# Substitutions in a minibinder against adenylate kinase

The target is adenylate kinase from Chloroflexota.

Target sequence: MRIIMLGPPGAGKGTQAMRLAELALVPHVSSGDIFRDNVVRGTELGALAKTYMDKGSLVPDEVTISMVMDRVSREDTMTGYILDGFPRTKTQAISLDSELTKVGSGIDLAVLVDCPQEELFRRLSSRASEEGRVDDNPEVIKQRLQVYELQTLPLIDYYESQGKLKRLNGERDIESVTQDLCALVGV

Starting binder sequence: MNYSELSDEEFATLVKKMAFEKYYIQIPDEQVELVRYILNYDPEDSSEEKVERILKEVYEDMERD

Structure prediction before any mutation:
């Protein structure tokens, strides 16, 4: 069971990814954690990535994908894993699928945790206000949602065209969404 | 330094370096643009300290979301 989690800010994607990984007894594989681990531990891939990042340059996709492939090839991923935060672009998704195919593997599902925009706006506004954020302005929140939409739509279309996309209604309480997610993926 | 006066490329370079140095992450270009958007919303403060605070909040959202 190899699952990619997708969702806009405020939908609860990260919360549901961690809960599913715990219930399914598979690793929650975060792109941020993989990158951080490789850099901090000084792996060969981490050292290579560091040379780009010290210059303020983008790390090439091939380096990032190699880190992901290293992580998802470990013993604790034998029954599956939950990918969170990667892929983030259609190009990355295509490259990931290519590398997985080379080792006889593949992504089984992409789950989109979804909410109406008004609910996302309400949740993000409440979060910003409650946390005393630098800017809890409605225009900033709208910008975050617009950035997500432009960034993520091609990725959603990619997985949908493969018949791998499942939509999850994130507008319910955390436990209800988790139960729906478990039923959707067969956990 | 006045970060609001930097070119897009200069701003992106500095914010990406800062994100790596403080959090060991590659911050996506979309999030760099968001940091700049938030900074420019408050024209009275474009200091490095303000950019660091904004970046911290963006980073925390990336971890949560």
């Amino acid at each position: 069971m190899r699952i990619i989690m997708l969702g806009p800010p405020g939908a609860g994607k990260g919360t549901q990814a961690m809960r599913l990984a715990e219930l399914a007894l598979v690793p929650h594989v975060s792109s941020g954690d993989i990158f951080r681990d490789n850099v901090v531990r000084g792996t060969e891939l981490g050292a290579l990535a560091k040379t780009y990042m010290d210059k303020g340059s983008l790390v090439p996709d091939e380096v990032t994908i190699s880190m992901v492939m290293d992580r998802v090839s470990r013993e604790d991923t034998m029954t599956g894993y939950i990918l969170d935060g990667f892929p983030r672009t259609k190009t990355q998704a295509i490259s990931l699928d290519s590398e997985l195919t080379k080792v006889g593997s593949g992504i089984d599902l992409a789950v989109l945790v979804d909410c109406p925009q008004e609910e996302l706006f309400r949740r993000l506004s409440s979060r910003a206000s409650e946390e005393g954020r630098v800017d809890d302005n409605p225009e900033v929140i709208k910008q975050r949602l617009q950035v997500y939409e432009l960034q993520t739509l091609p990725l959603i279309d990619y997985y949908e065209s493969q018949g791998k996309l499942k939509r999850l209604n994130g507008e319910r309480d955390i436990e209800s969404v988790t139960q729906d997610l478990c039923a959707l993926v067969g956990v | 330094m006045n970060y609001s006066e930097l070119s897009d490329e200069e701003f992106a370079t500095l914010v990406k370096k800062m994100a790596f140095e403080k959090y060991y992450i590659q911050i996506p270009d979309e999030q760099v643009e968001l940091v700049r958007y938030i900074l420019n919303y408050d024209p009275e403060d474009s200091s490095e300290e303000k950019v660091e605070r904004i970046l911290k909040e963006v980073y925390e959202d990336m971890e949560r979301d």

Every structure and binding effect described here is predicted by computation rather than measured.

## Variant 1

Problem: How does the starting binder fare with D29P and Y37A in helix 2 and E57A in helix 3?

Solution: It is predicted to bind worse, and the variant cannot be placed reliably. Alanine may poorly replace Y37 against target V140 and Q143, or E57 against target R133 and V134. D29 only grazes target L58, but proline could also contribute.

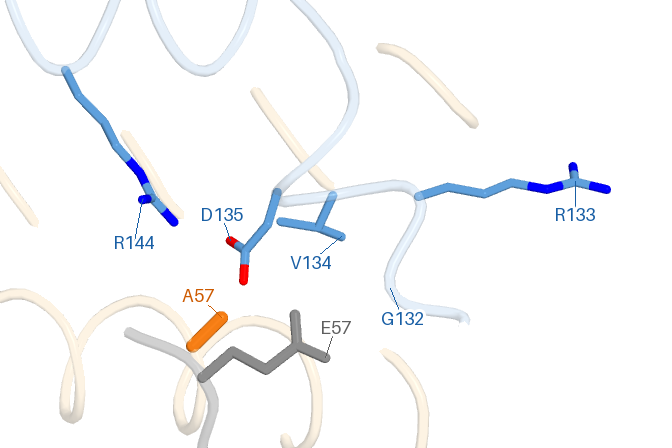
E57A near target R133 and V134, with the old side chain gray, the new one orange and target residues blue. These views use one predicted model apiece and draw its polar contacts as dashes; a bond that most other predictions lack is treated as absent in the text.

## Variant 2

Problem: What follows from F20K in helix 1, E63G in helix 3 and D65H at the binder's C-terminus?

Solution: Predicted binding is far weaker, with no dependable pose. In the running best, F20 rests against target V39, K50 and M53, while E63 and D65 form salt bridges with target R36 and R127, respectively. Giving up an aromatic ring and these acids plausibly costs both packing and charge pairing.

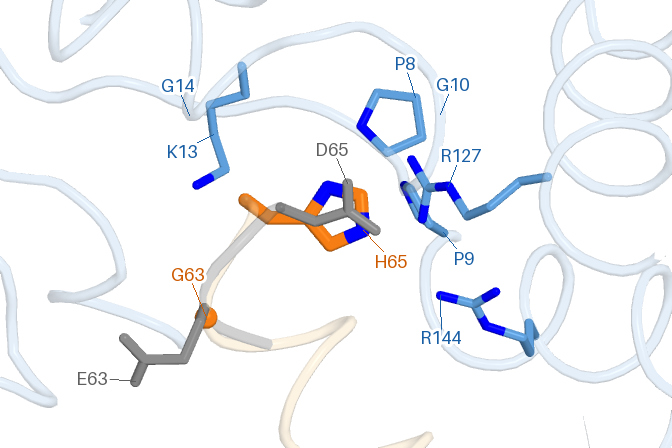
D65H and E63G near target P9, K13 and R127, with the variant overlaid on the earlier pose.

## Variant 3

Problem: What if the binder takes F20H in helix 1, with D61Q and R64L in helix 3?

Solution: The variant is far inferior by the score, and its placement is uncertain. Neutral replacements cannot keep D61's salt bridges to target R127, R133 and R144, or R64's to target E131. Histidine is also more polar than F20, so several causes are possible.

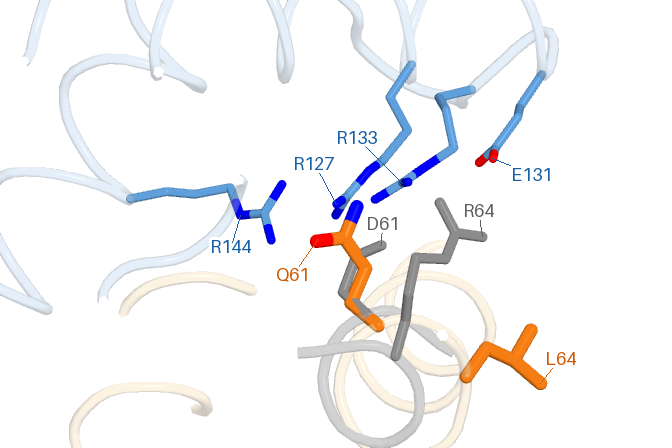
D61Q and R64L near target R127, E131, R133 and R144, overlaid on the earlier pose.

## Variant 4

Problem: How do Q26E in the loop after helix 1, E30W in helix 2 and I54Y in helix 3 affect binding?

Solution: Together they are predicted to be harmless, without improving on the running best. E26 keeps glutamine's hydrogen bond to the backbone of target V59. W30 exchanges target Q151 for R144, and Y54 moves from target V134 to D135. Binder Y41 loses its hydrogen bond to target N137, so gains and losses may cancel.

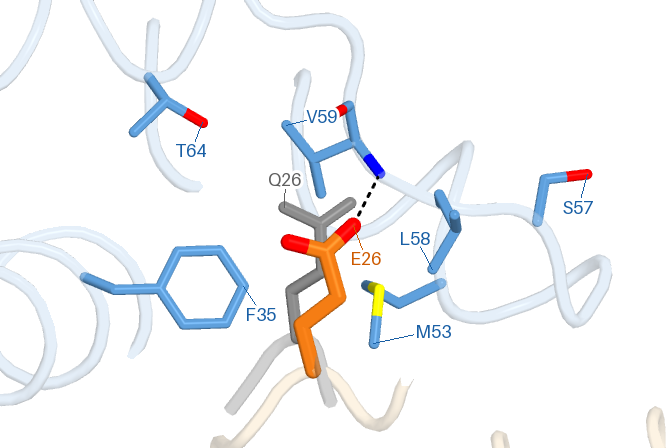
Q26E beside target M53, L58 and V59.

## Variant 5

Problem: What comes of P28K in the binder's loop, Y41F in helix 2 and R64K in helix 3?

Solution: The set is predicted to destabilize the complex, and no trustworthy pose emerges. P28 lies against target R88, where lysine might be repelled. Phenylalanine lacks Y41's hydroxyl for bonding to target N137, although variant 4 tolerates losing that bond. R64K keeps the charge that pairs with target E131.

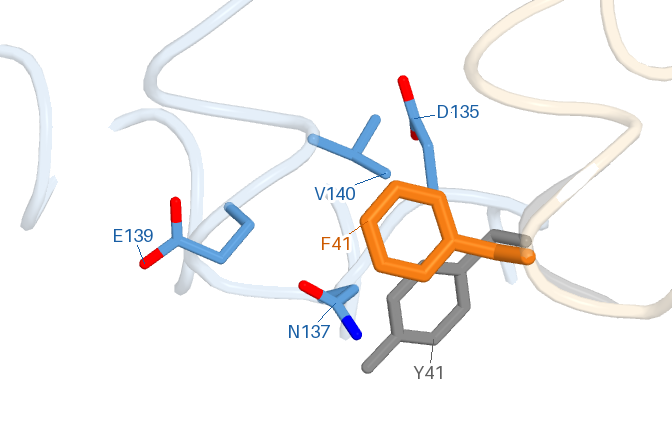
Y41F near target N137, E139 and V140.

## Variant 6

Problem: Does the binder gain or lose from L34F in helix 2, with I54F and E57L in helix 3?

Solution: It is predicted to bind far worse, and its position is unresolved. Originally, L34 meets target Q143 and R144, while I54 and E57 share target V134. The new hydrophobic groups may fit poorly together, but bulk at 54 alone is a doubtful explanation, since variant 4 accommodates tyrosine.

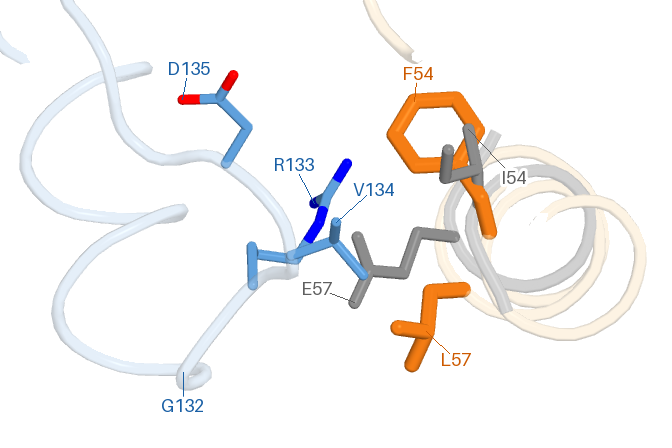
E57L and I54F near target R133, V134 and D135, overlaid on the earlier pose.

## Variant 7

Problem: What is the effect of I25V and P28F in the binder's loop, together with E57V in helix 3?

Solution: Predicted binding is far stronger, and this variant becomes the running best. Where proline meets only target R88, F28 also reaches L58 and T89, plausibly burying more surface. V57 gives up the hydrogen bond to target V134's backbone and sits against R133, D135 and R144. V25, like isoleucine, makes only glancing contact.

Binder E60 gains a salt bridge to target R133, while binder D61 loses its bridges to target R127 and R133. No substitution can be credited alone.

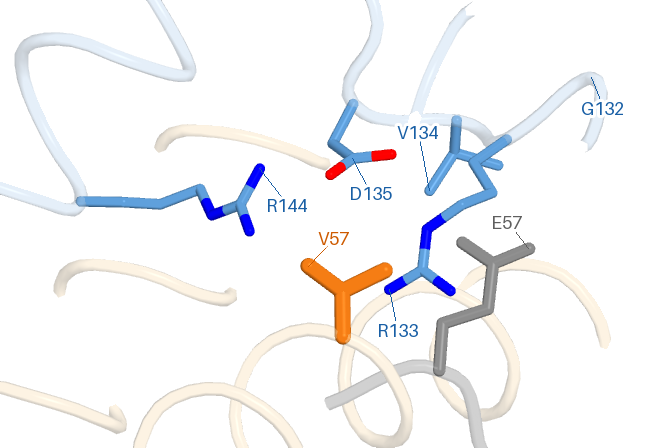
E57V among target R133, V134, D135 and R144.

## Variant 8

Problem: What does adding a hydroxyl through F20Y, in the binder's helix 1, do?

Solution: It is predicted to stabilize the complex and is carried into the running best. The ring leaves target V39 and K50, stays against M53 and reaches V59. Y20 also hydrogen-bonds to the backbone of target S57 and V59. Tyrosine probably suits this loop because it combines aromatic packing with a polar tip.

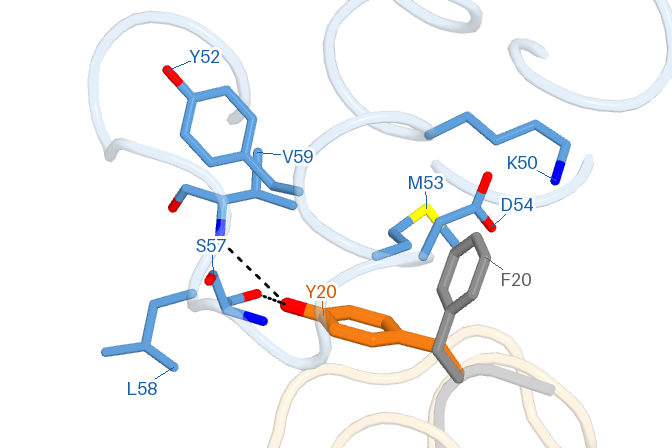
F20Y beside target M53, S57 and V59.

## Variant 9

Problem: How does the binder respond to K16R in helix 1, I27L in the loop and E30Q in helix 2?

Solution: The variant is superior by the score and becomes the running best. R16 lies against target G56 and L58 as lysine does, L27 still just brushes L58, and Q30 loses glutamate's hydrogen bond to target Q151. These contacts do not explain the gain. Binder E63's new salt bridge to target R88 may contribute, though binder Q26 and Q31 lose hydrogen bonds to that arginine.

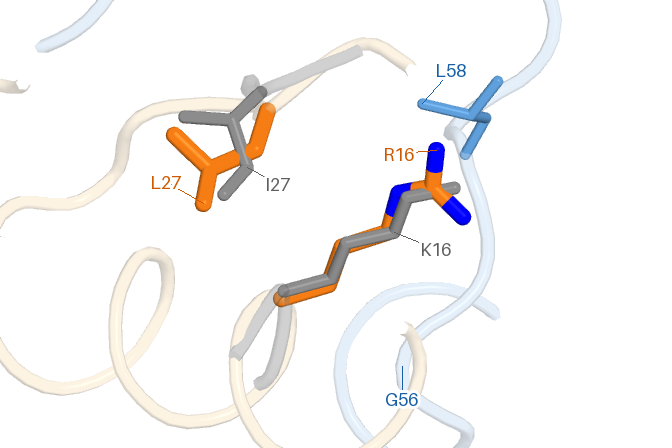
K16R and I27L near target G56 and L58.

## Variant 10

Problem: What happens with Y24H and L27Y in the binder's loop and E63Y in helix 3?

Solution: Predicted binding is far weaker than for the running best. H24 keeps target R36 but loses F35 and V39. Y63 meets target G32, giving up glutamate's hydrogen bond to S31 and salt bridge to R88. Position 27 stays peripheral. The pose shifts and binder Y20 loses its bonds to the target backbone, suggesting that the damage spreads.

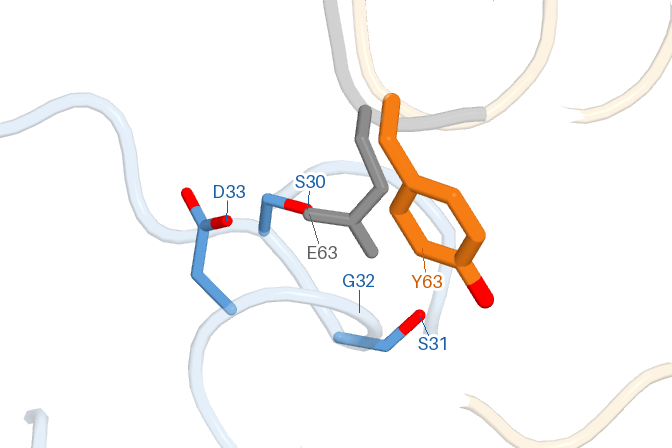
E63Y near target S31, G32 and D33, with the old binder overlaid on the new pose.

## Variant 11

Problem: How do the binder's loop substitutions Y24E and F28W perform alongside R53T in helix 3?

Solution: They are predicted to be very harmful. E24 forms a salt bridge with target R36 but abandons F35 and V39. W28 trades target T89 for Q92, T53 loses arginine's contact with target V134, and binder Y20 loses its bond to target V59. The new charge pair apparently cannot offset these losses.

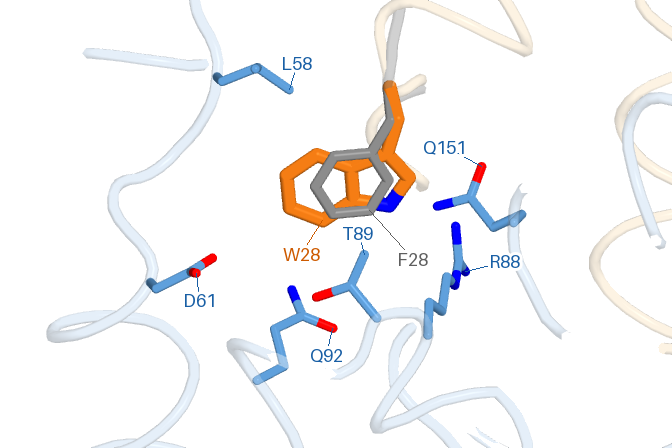
F28W among target L58, R88, T89 and Q92.

## Variant 12

Problem: What results from Y24I and L27F in the binder's loop, plus D65P at its C-terminus?

Solution: The variant is far inferior by the score. I24 retains target R36 and V39 but misses F35, while F27 only skims target L58. P65 loses aspartate's contact with target P9, backbone bond to K13 and salt bridge to R127, as might be expected without a charge or backbone NH. Binder Y20's bond to target V59 also disappears, so the cause may be shared.

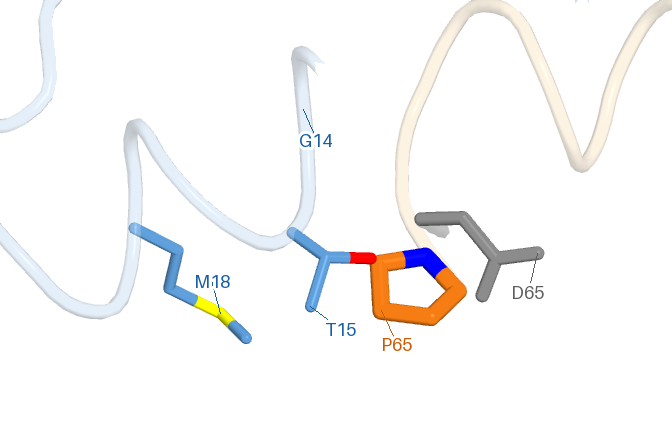
D65P near target G14 and T15, with the old binder overlaid on the new pose.

## Variant 13

Problem: What does D61P alone do in the binder's helix 3?

Solution: It is predicted to destabilize the complex. Proline keeps the contact with target P9 but loses the salt bridge to R144. Binder E63 also lets go of target S31 and R88. The missing charge is a likely cause, and proline may additionally distort the helix.

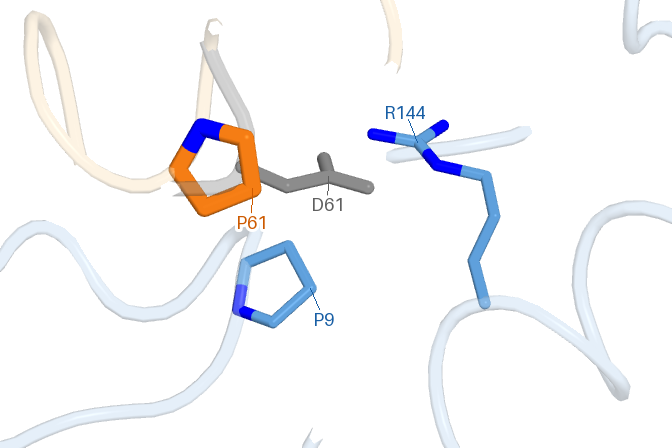
D61P beside target P9 and R144.

## Variant 14

Problem: How does the polar substitution L34Q fare in the binder's helix 2?

Solution: Predicted binding is about the same, so the running best keeps leucine. Glutamine preserves contact with target Q143, R144 and V147 and adds a hydrogen bond to Q143. That bond may only repay the cost of taking a polar group out of water.

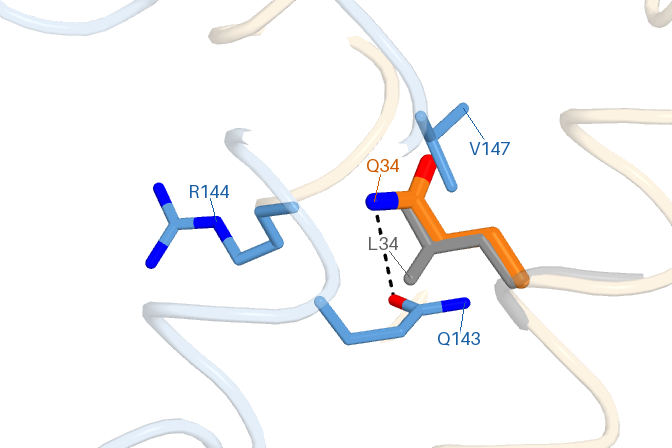
L34Q against target Q143, R144 and V147.

## Variant 15

Problem: What does the larger ring of Y41W do in the binder's helix 2?

Solution: It is predicted to be harmless, with no clear benefit, and tyrosine stays. Tryptophan still covers target N137, E139 and V140 but loses the hydrogen bond to N137, which therefore seems dispensable. At target R88, hydrogen bonds from binder Q26 and Q31 replace binder E63's salt bridge.

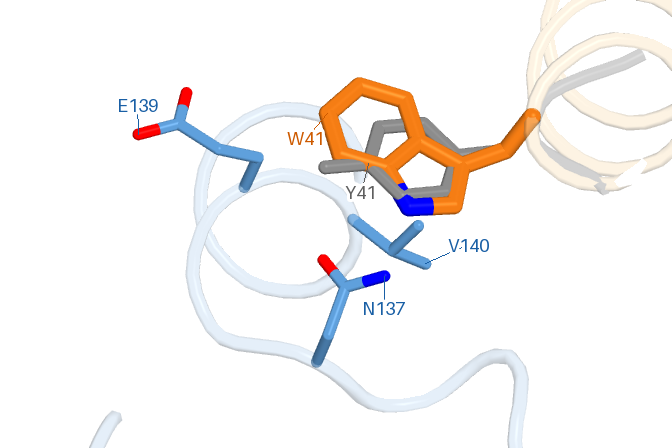
Y41W against target N137, E139 and V140.

## Variant 16

Problem: How does the binder fare with K17Y in helix 1, Y41R in helix 2 and E63L in helix 3?

Solution: It is predicted to bind far worse, with no reliable placement. In the running best, K17 lies along target D54, K55 and G56, Y41 covers target N137, E139 and V140, and E63 bonds to target S31 and R88. Losing the ring at 41 or the polar group at 63 could matter, but the effects cannot be separated.

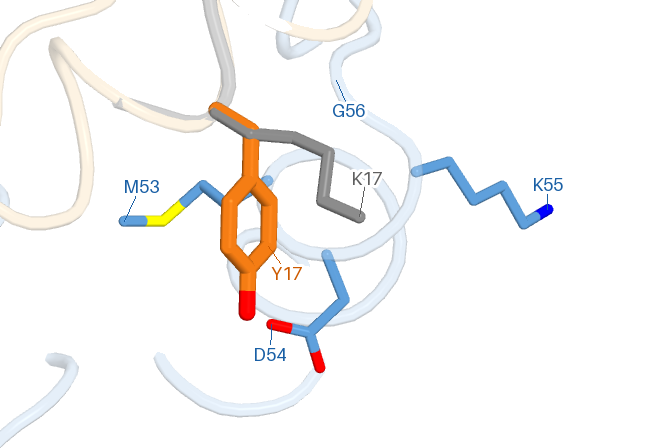
K17Y near target D54, K55 and G56, overlaid on the earlier pose.

## Variant 17

Problem: What follows from V25F in the binder's loop, L34M in helix 2 and K50Q in helix 3?

Solution: The variant is about level by the score and is not kept. F25 makes fuller contact with target R88, M34 preserves leucine's contacts with target Q143, R144 and V147, and Q50 draws back from target V134. Binder Q26 and Q31 again replace E63 in bonding to target R88, so the changes may balance.

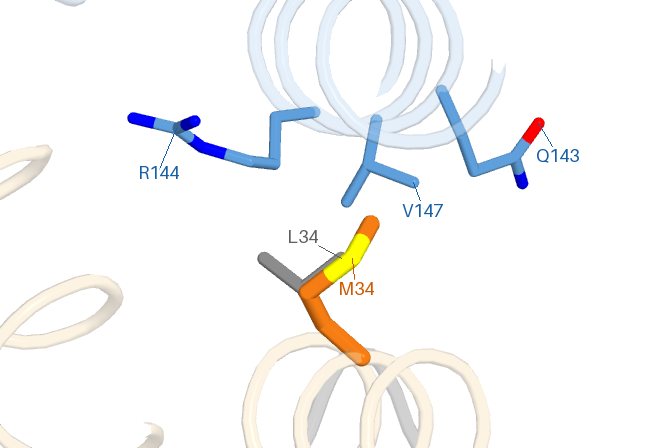
L34M against target Q143, R144 and V147.

## What this target wants from a binder

The best design is variant 9, which carries K16R, F20Y, I25V, I27L, P28F, E30Q and E57V. It is predicted to bind far better than the start, with a confidently modelled interface.

Final binder sequence: MNYSELSDEEFATLVRKMAYEKYYVQLFDQQVELVRYILNYDPEDSSEEKVERILKVVYEDMERD

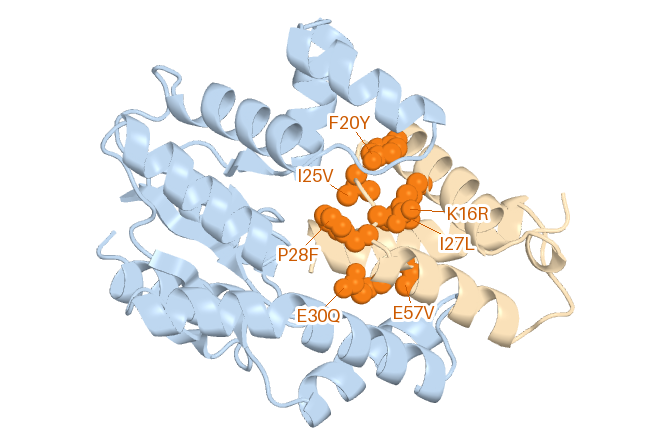
The whole final complex, with the target pale blue, the binder pale orange and side chains that differ from the start as orange spheres.

The predictions favor aromatic side chains in and just after the binder's helix 1. Y20 has the clearest support, reaching the backbone of target S57 and V59. Y24 covers target F35, R36 and V39, and F28 spans target L58, R88 and T89, though neither is tested alone.

In helix 2, binder position 34 accepts leucine, glutamine or methionine against target Q143, R144 and V147. Position 41 accepts tyrosine or tryptophan over target N137, E139 and V140.

Toward the C-terminus, the predictions favor a compact valine at binder position 57, as part of its set, followed by acids facing arginines. Binder E60, D61, E63 and D65 pair with target R133, R144, R88 and R127, respectively, although the R88 bridge appears replaceable.

The predictions argue against proline at binder position 61 and, less directly, against replacing Y24 or removing the acids at 63 and 65. An added hydrogen bond or salt bridge does not by itself ensure stronger predicted binding, especially when existing packing is lost.